Redesigning a Nanobody Against a HicA-like Toxin

The target is a HicA-like toxin from Mycobacterium ostraviense, and the sequence shown may be one domain of it. HicA toxins are the RNA-cleaving halves of bacterial toxin–antitoxin pairs.

Target sequence: MPKRTEVIKKIEDAAKNNGITFTFKRHGGNHDIYDLDGTMIPIERHRNLDPGYAEMVYKQCQGKLGRGWWR

The binder is a nanobody, a single antibody domain that holds its target mainly through three loops, CDR1 to CDR3.

Starting binder: QVQLQESGGGLVAAGGSLRLSCAASGNVSSILYTGWYRQAPGKERELVASILSDGDTYYADSVKGRFTISRDNAKNTVYLAMASLKPEDTAVYYCAALAMEYGEDDDDDPDFYKYWGQGTQVTVSS

Residues are numbered sequentially along each chain, not by an antibody scheme. No experiment informed these notes: the structures and the binding effects alike are computational predictions.

The site poses a mixed chemical problem. Target residues I33, M40, P42 and M56 offer greasy surface, while K25, R26 and K59 bring positive charge and E44, D50 and E55 bring negative charge. A binder must cover the first group with nonpolar side chains and meet the others with suitable partners. In the starting model, binder F112 covered I33, M40 and P42, binder D109 paired with R26, D56 paired with K59, and K114 paired with E44. Y33, S50 and L52 lay against M56, and Y58 rested on G52 and E55. Each round below changed the parent sequence, meaning the best design so far.

Round 1. The mutation was Y33I, in CDR1. Y33 lay against target M56, and isoleucine would keep a nonpolar side chain there but remove the aromatic ring and its hydroxyl. With Y33I installed, the binder was predicted to be an inferior one, so the parent sequence stood. The model gave no trustworthy placement for I33, so its contacts cannot be read. The likely reason is the loss of the broad tyrosine ring beside M56.

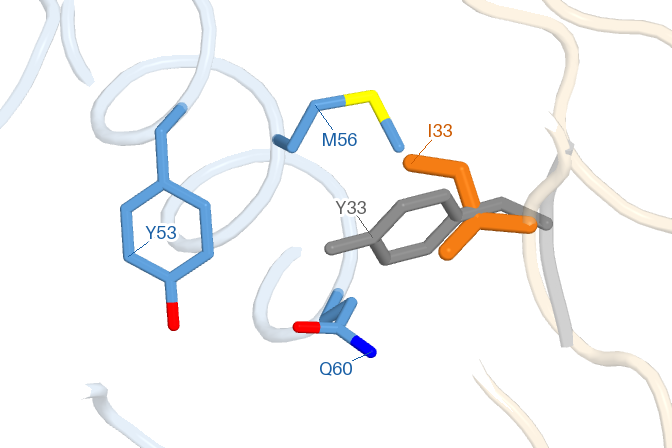
Y33I, with the variant laid onto the earlier design's pose: the old side chain is gray, the new one orange, and target residues Y53, M56 and Q60 are blue. Dashes in these pictures mark polar contacts in a single prediction; the text counts only contacts that most of the models share.

Round 2. The mutation was F112M, in CDR3. F112 sat over the greasy patch of I33, M40 and P42, and methionine is also nonpolar, but flexible and without a ring. Applied to the parent sequence, F112M was predicted to be roughly binding-neutral, and the parent was kept. The whole pose shifted. M112 now touched H31, P42 and M56; L32 reached M56, Y33 reached G52, and Y37 hydrogen-bonded to D50. In exchange, L47 left G52 and the backbone hydrogen bond from P110 to R26 disappeared. The gains and losses may simply have offset each other.

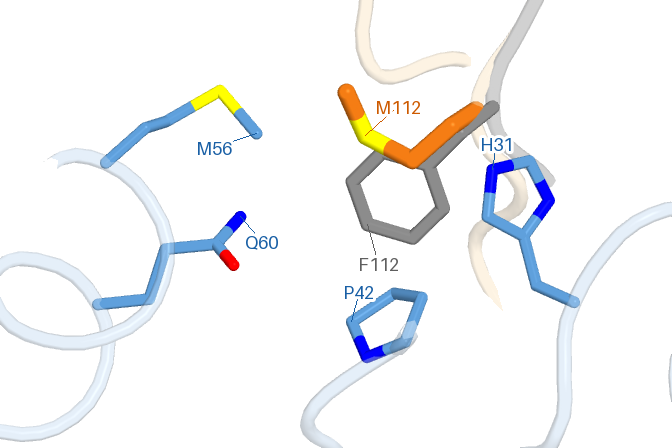
F112M, with the old binder laid onto the new pose, near target residues H31, P42, M56 and Q60.

Round 3. The mutation was Y58D, in CDR2. Y58 rested on target G52 and E55, and aspartate would replace its large ring with a short, negatively charged group. The interaction made by the Y58D variant was predicted to lose strength against the parent sequence, which remained in place. D58 had no reliable position in the model. A plausible reason is charge: a second acid near E55 would be repelled, and the ring's contact area would be gone.

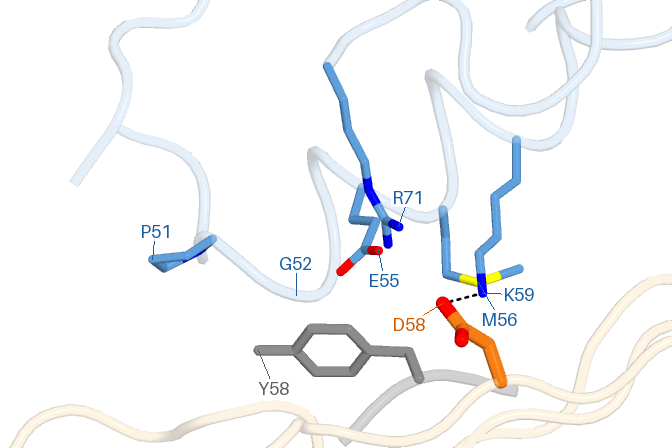
Y58D near target residues P51, G52, E55, M56, K59 and R71.

Round 4. The mutation was K114W, in CDR3. K114 formed a salt bridge with target E44, and tryptophan would give up that positive charge for a large aromatic side chain that can still hydrogen-bond. For binding to the target, K114W was predicted to be strongly beneficial, and it became the new parent sequence. W114 hydrogen-bonded to E44 and lay against both E44 and Y53. Elsewhere, L32 gained M56, Y33 gained G52 and Y37 gained a hydrogen bond to D50, while L47 lost G52, D56 lost its packing against K59, and D109 lost its salt bridge with R26. The new aromatic surface beside Y53 probably outweighed the lost charge pair.

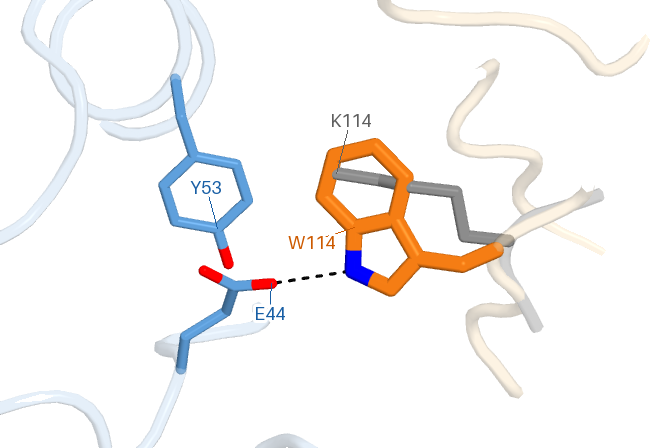
K114W near target residues E44 and Y53.

Round 5. The mutation was F112M again, now in the background carrying W114. F112 still covered I33, M40 and P42. According to the prediction, F112M made the binder worse at holding the target, and the parent sequence was retained. M112 kept only P42 from the greasy patch and added a backbone hydrogen bond to N30. W114 lost its contact with Y53, P110 lost its backbone hydrogen bond to R26, and D111 lost its salt bridge with R26. There were gains too: M100 reached P42, D109 paired with R26, and D111 hydrogen-bonded to the backbone of G29. The lost cover over I33 and M40 is the likeliest cause. The same mutation had looked neutral before W114 was present, a reminder that a side chain's value depends on its neighbors.

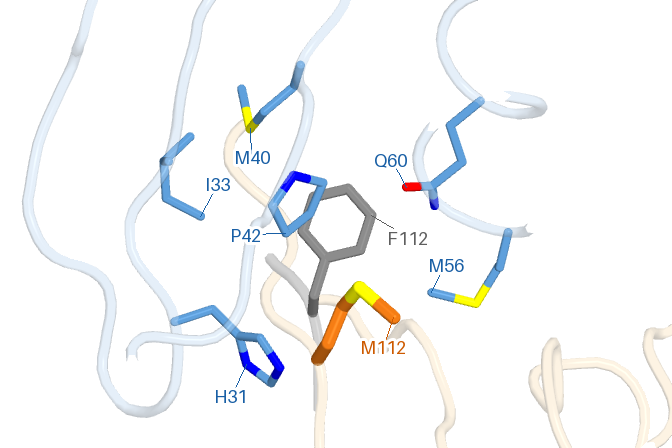
F112M in the W114 background, near target residues H31, I33, M40, P42, M56 and Q60.

Round 6. The mutation was F112Y, which leaves the ring at position 112 and adds one hydroxyl. The old residue was the same F112 over I33, M40 and P42. With F112Y installed, the binder was predicted to prove inferior, and the parent sequence was unchanged. Y112 touched H31, I33 and P42 but no longer M40. D109 regained a salt bridge with R26, and D111 hydrogen-bonded to the backbone of G29, yet neither made up the difference. The added polar group probably suits this greasy patch poorly.

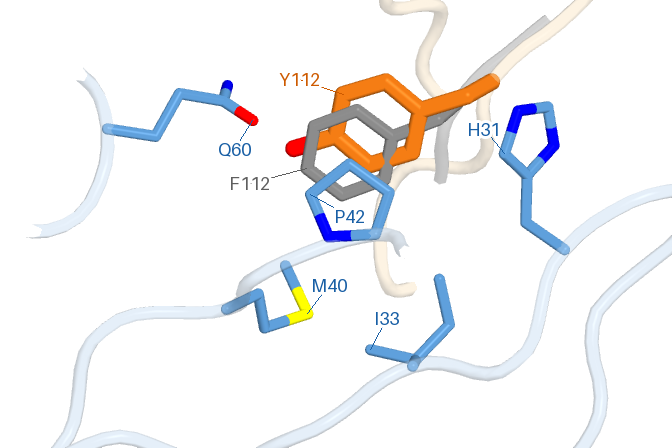
F112Y near target residues H31, I33, M40, P42 and Q60.

Round 7. The mutation was Y58M, in CDR2. In the current parent sequence Y58 rested on target P51 and G52, and methionine would offer a flexible nonpolar chain instead of a ring. Applied to the parent sequence, Y58M was predicted to disfavor binding by a wide margin, and it was not carried forward. The model could not settle where M58 sits. Losing the flat aromatic surface against proline and glycine is a reasonable explanation.

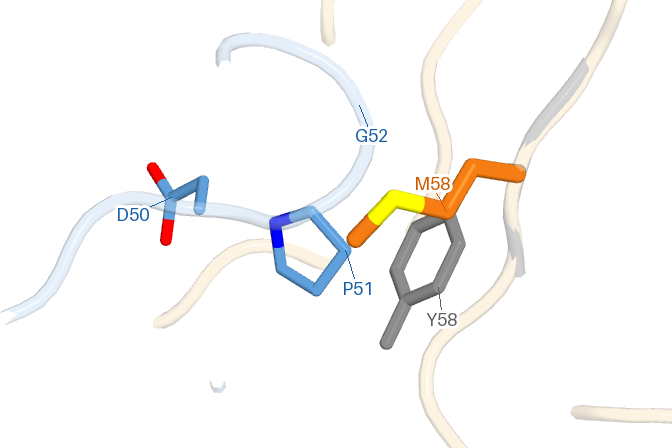
Y58M, with the variant laid onto the earlier design's pose, near target residues D50, P51 and G52.

Round 8. The mutation was D56E, also in CDR2. D56 formed a salt bridge with target K59 while sitting close to E55, which carries the same charge. Glutamate keeps the acid and lengthens the side chain. The interaction made by the D56E variant was predicted to lose strength, so D56 stayed. E56 kept the salt bridge with K59, packed against it, and added a second salt bridge with R71, with E55 still nearby. On paper those contacts look better, and they do not explain the result.

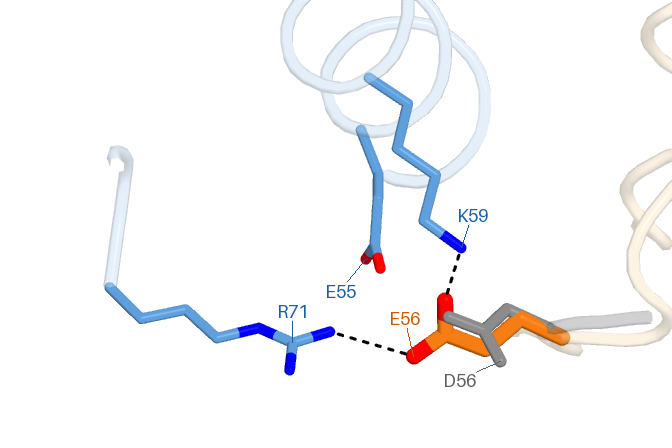
D56E near target residues E55, K59 and R71.

Round 9. The mutation was Y58F, which removes only the hydroxyl from a residue resting on P51 and G52. For binding to the target, Y58F was predicted to be detrimental, and the parent sequence was kept. F58 touched the same two residues as before. Since the hydroxyl is the only chemical difference, it probably contributes something that the listed contacts do not capture.

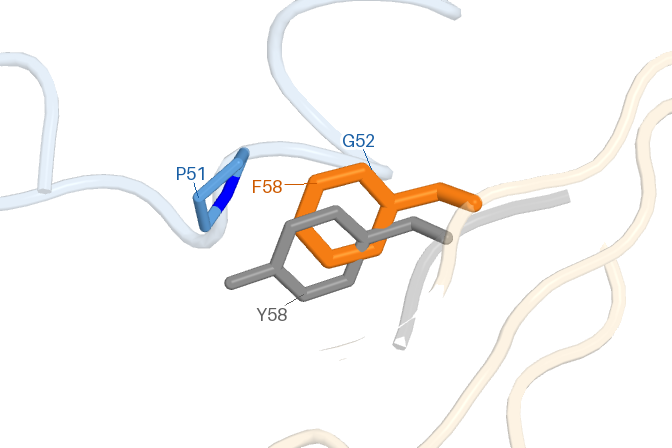
Y58F near target residues P51 and G52.

Round 10. The mutation was L98V, in CDR3. L98 lay against target Y53 and M56, and valine is a slightly smaller, branched nonpolar residue. According to the prediction, L98V made the binder much better at holding the target, and it joined W114 in the new parent sequence. V98 kept Y53 and M56 and added H31. D111 now touched G28 and hydrogen-bonded to the backbone of G29, and W114 made a backbone hydrogen bond to N30. The smaller side chain may have let the loop settle closer to the target.

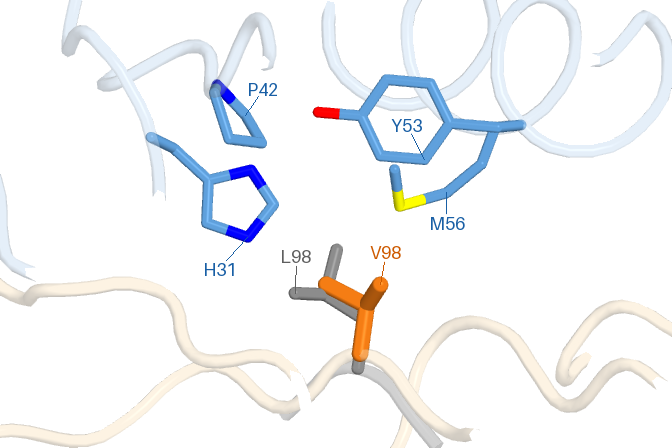
L98V near target residues H31, P42, Y53 and M56.

Round 11. The mutation was F112L. F112 now covered H31, I33, M40 and P42, and leucine is nonpolar but smaller and without a ring. With F112L installed, the binder was predicted to be far inferior, and the parent sequence stood. L112 held P42 and Y53 and made a backbone hydrogen bond to H31, but lost I33 and M40. V98 lost H31, P110 lost its backbone hydrogen bond to R26, and D111 lost G28. New contacts from M100 to P42, D109 to R26 and D111 to H31 did not compensate. The likely reason is that leucine is too small to replace the ring's cover.

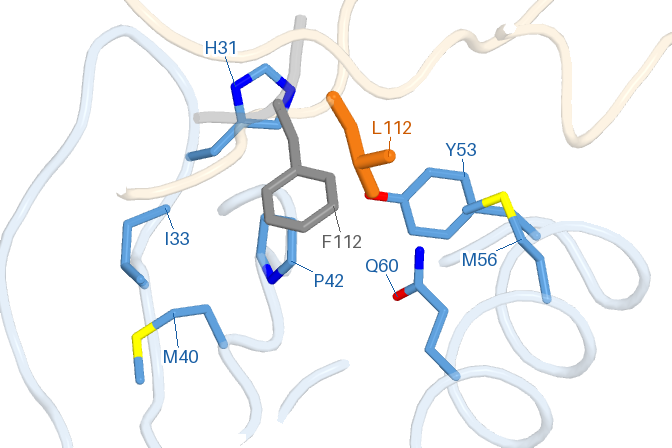
F112L near target residues H31, I33, M40, P42, Y53, M56 and Q60.

Round 12. The mutation was V98Y. V98 touched H31, Y53 and M56, and tyrosine is far larger, with a ring and a hydroxyl. Applied to the parent sequence, V98Y was predicted to disfavor binding strongly, and V98 was retained. Y98 kept all three contacts and added P42, and F112 gained a backbone hydrogen bond to H31. However, W114 lost its backbone hydrogen bond to N30 and its packing against N30 and H31. The bulk at position 98 probably displaced its neighbor.

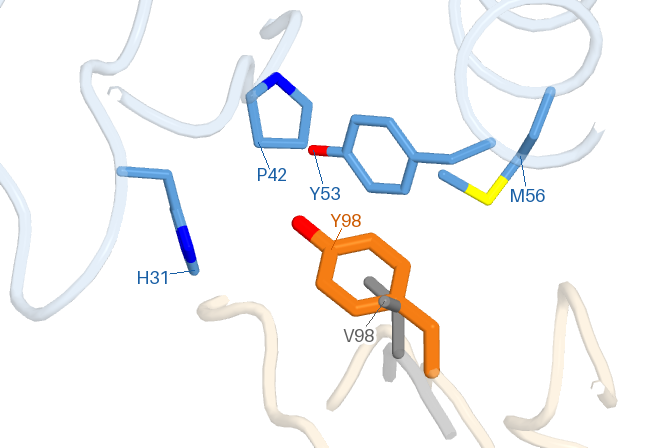
V98Y near target residues H31, P42, Y53 and M56.

Round 13. The mutation was P110F, in CDR3. P110 made a backbone hydrogen bond to R26 and lay against M40, and phenylalanine would add a large ring and remove proline's rigidity. The interaction made by the P110F variant was predicted to be far weaker than the parent's, so P110 stayed. F110 touched M40 and P42, but the backbone hydrogen bond was gone. So were the salt bridges from D109 to K25 and D111 to R26, and V98's contact with H31; D56 gained a salt bridge with R71. The extra greasy contact probably cost too many polar ones.

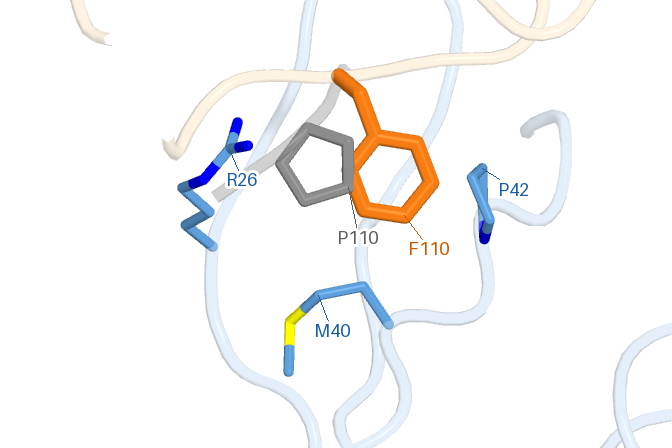
P110F near target residues R26, M40 and P42.

Round 14. The mutation was Y33T, in CDR1. Y33 now touched G52, Y53 and M56, and threonine keeps a hydroxyl but is small and has no ring. For binding to the target, Y33T was predicted to be severely detrimental, and it was set aside. T33 could not be placed with confidence. Threonine is probably too small to span what the tyrosine covered.

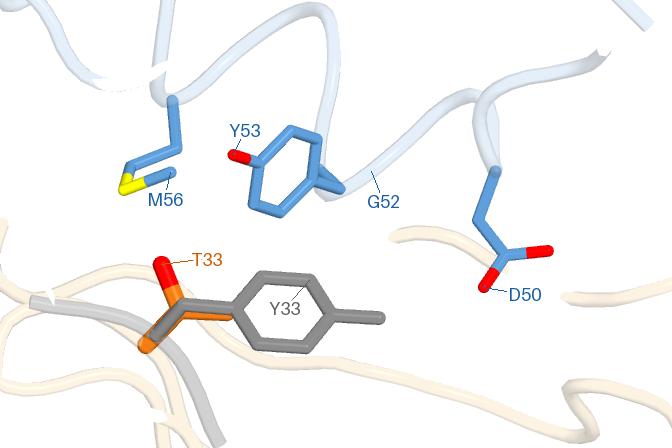
Y33T, with the variant laid onto the earlier design's pose, near target residues D50, G52, Y53 and M56.

Round 15. The mutation was L52I, in CDR2. L52 lay against E55, M56 and K59, and isoleucine has the same atoms branched differently. According to the prediction, L52I made the binder much worse at holding the target, and L52 remained. I52 touched only E55. D56 gained contact with E55 and a salt bridge with R71, but D111 lost G28 and its hydrogen bond to the backbone of G29. The changed shape of the side chain is the likely cause.

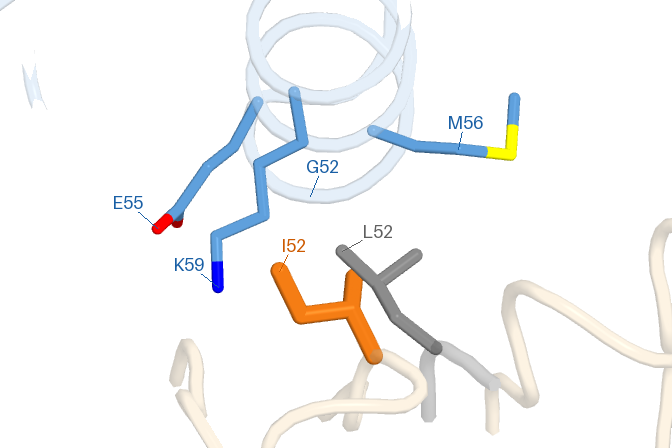
L52I near target residues G52, E55, M56 and K59.

Round 16. The mutation was L52D, at the same position with the same three contacts. Aspartate is short and negatively charged. With L52D installed, the binder was predicted to be a much poorer one, and the parent sequence was kept. D52 formed a salt bridge with K59 but lost its contact with M56. V98 lost H31, P110 lost its backbone hydrogen bond to R26, and D111 lost its salt bridge with R26, while M100 gained Q60, D109 gained R26 and D111 gained H31. One new charge pair probably could not repay the lost nonpolar contact.

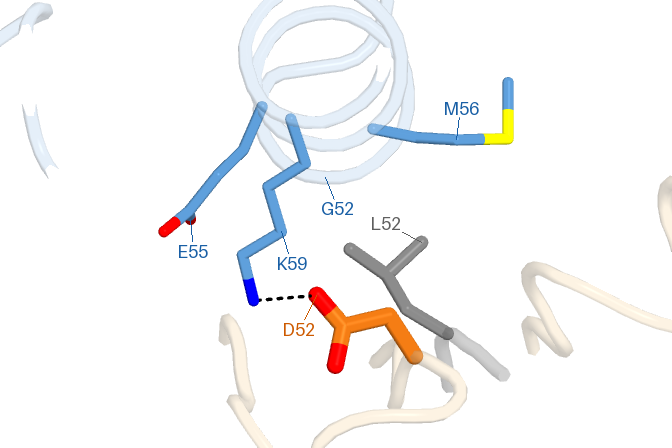
L52D near target residues G52, E55, M56 and K59.

The best design overall was therefore the parent sequence from round 10, which is the starting binder with K114W and L98V. It was predicted to bind far better than the start.

Final binder: QVQLQESGGGLVAAGGSLRLSCAASGNVSSILYTGWYRQAPGKERELVASILSDGDTYYADSVKGRFTISRDNAKNTVYLAMASLKPEDTAVYYCAAVAMEYGEDDDDDPDFYWYWGQGTQVTVSS

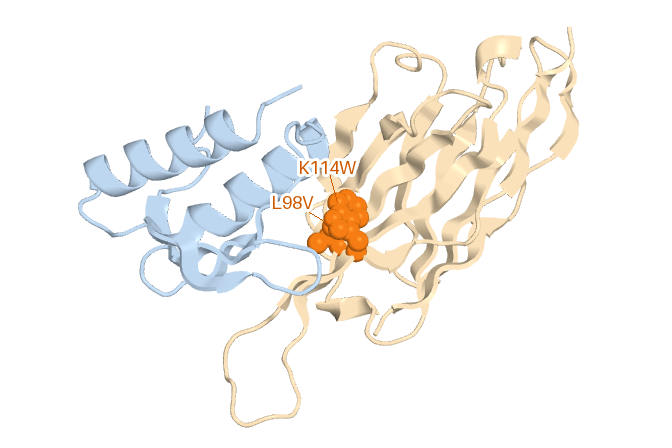
The whole final complex, with the target pale blue, the binder pale orange, and the side chains changed from the start, W114 and V98, as orange spheres.

What does this target want from a binder? The predictions favor a large aromatic side chain at 114, where tryptophan reaches Y53 and still hydrogen-bonds to E44; no other aromatic was tried there. They favor a compact nonpolar residue at 98, with valine ahead of leucine and tyrosine far too large. Position 112 wants the plain ring of phenylalanine over I33, M40 and P42: tyrosine and leucine did worse, and methionine matched it only before W114 was present. Positions 33 and 58 want tyrosine, since every replacement tried was predicted to weaken binding. Position 52 wants leucine itself, against M56 and K59, and position 110 wants proline. Position 56 favors aspartate opposite K59, though the contacts do not show why glutamate fell short. D109 and D111 face the basic K25 and R26, a sensible match of charge, but neither was tested by mutation. The predictions advise against putting polar groups over the greasy patch, adding bulk at 98 or 110, and trading nonpolar contact at 52 for a single salt bridge.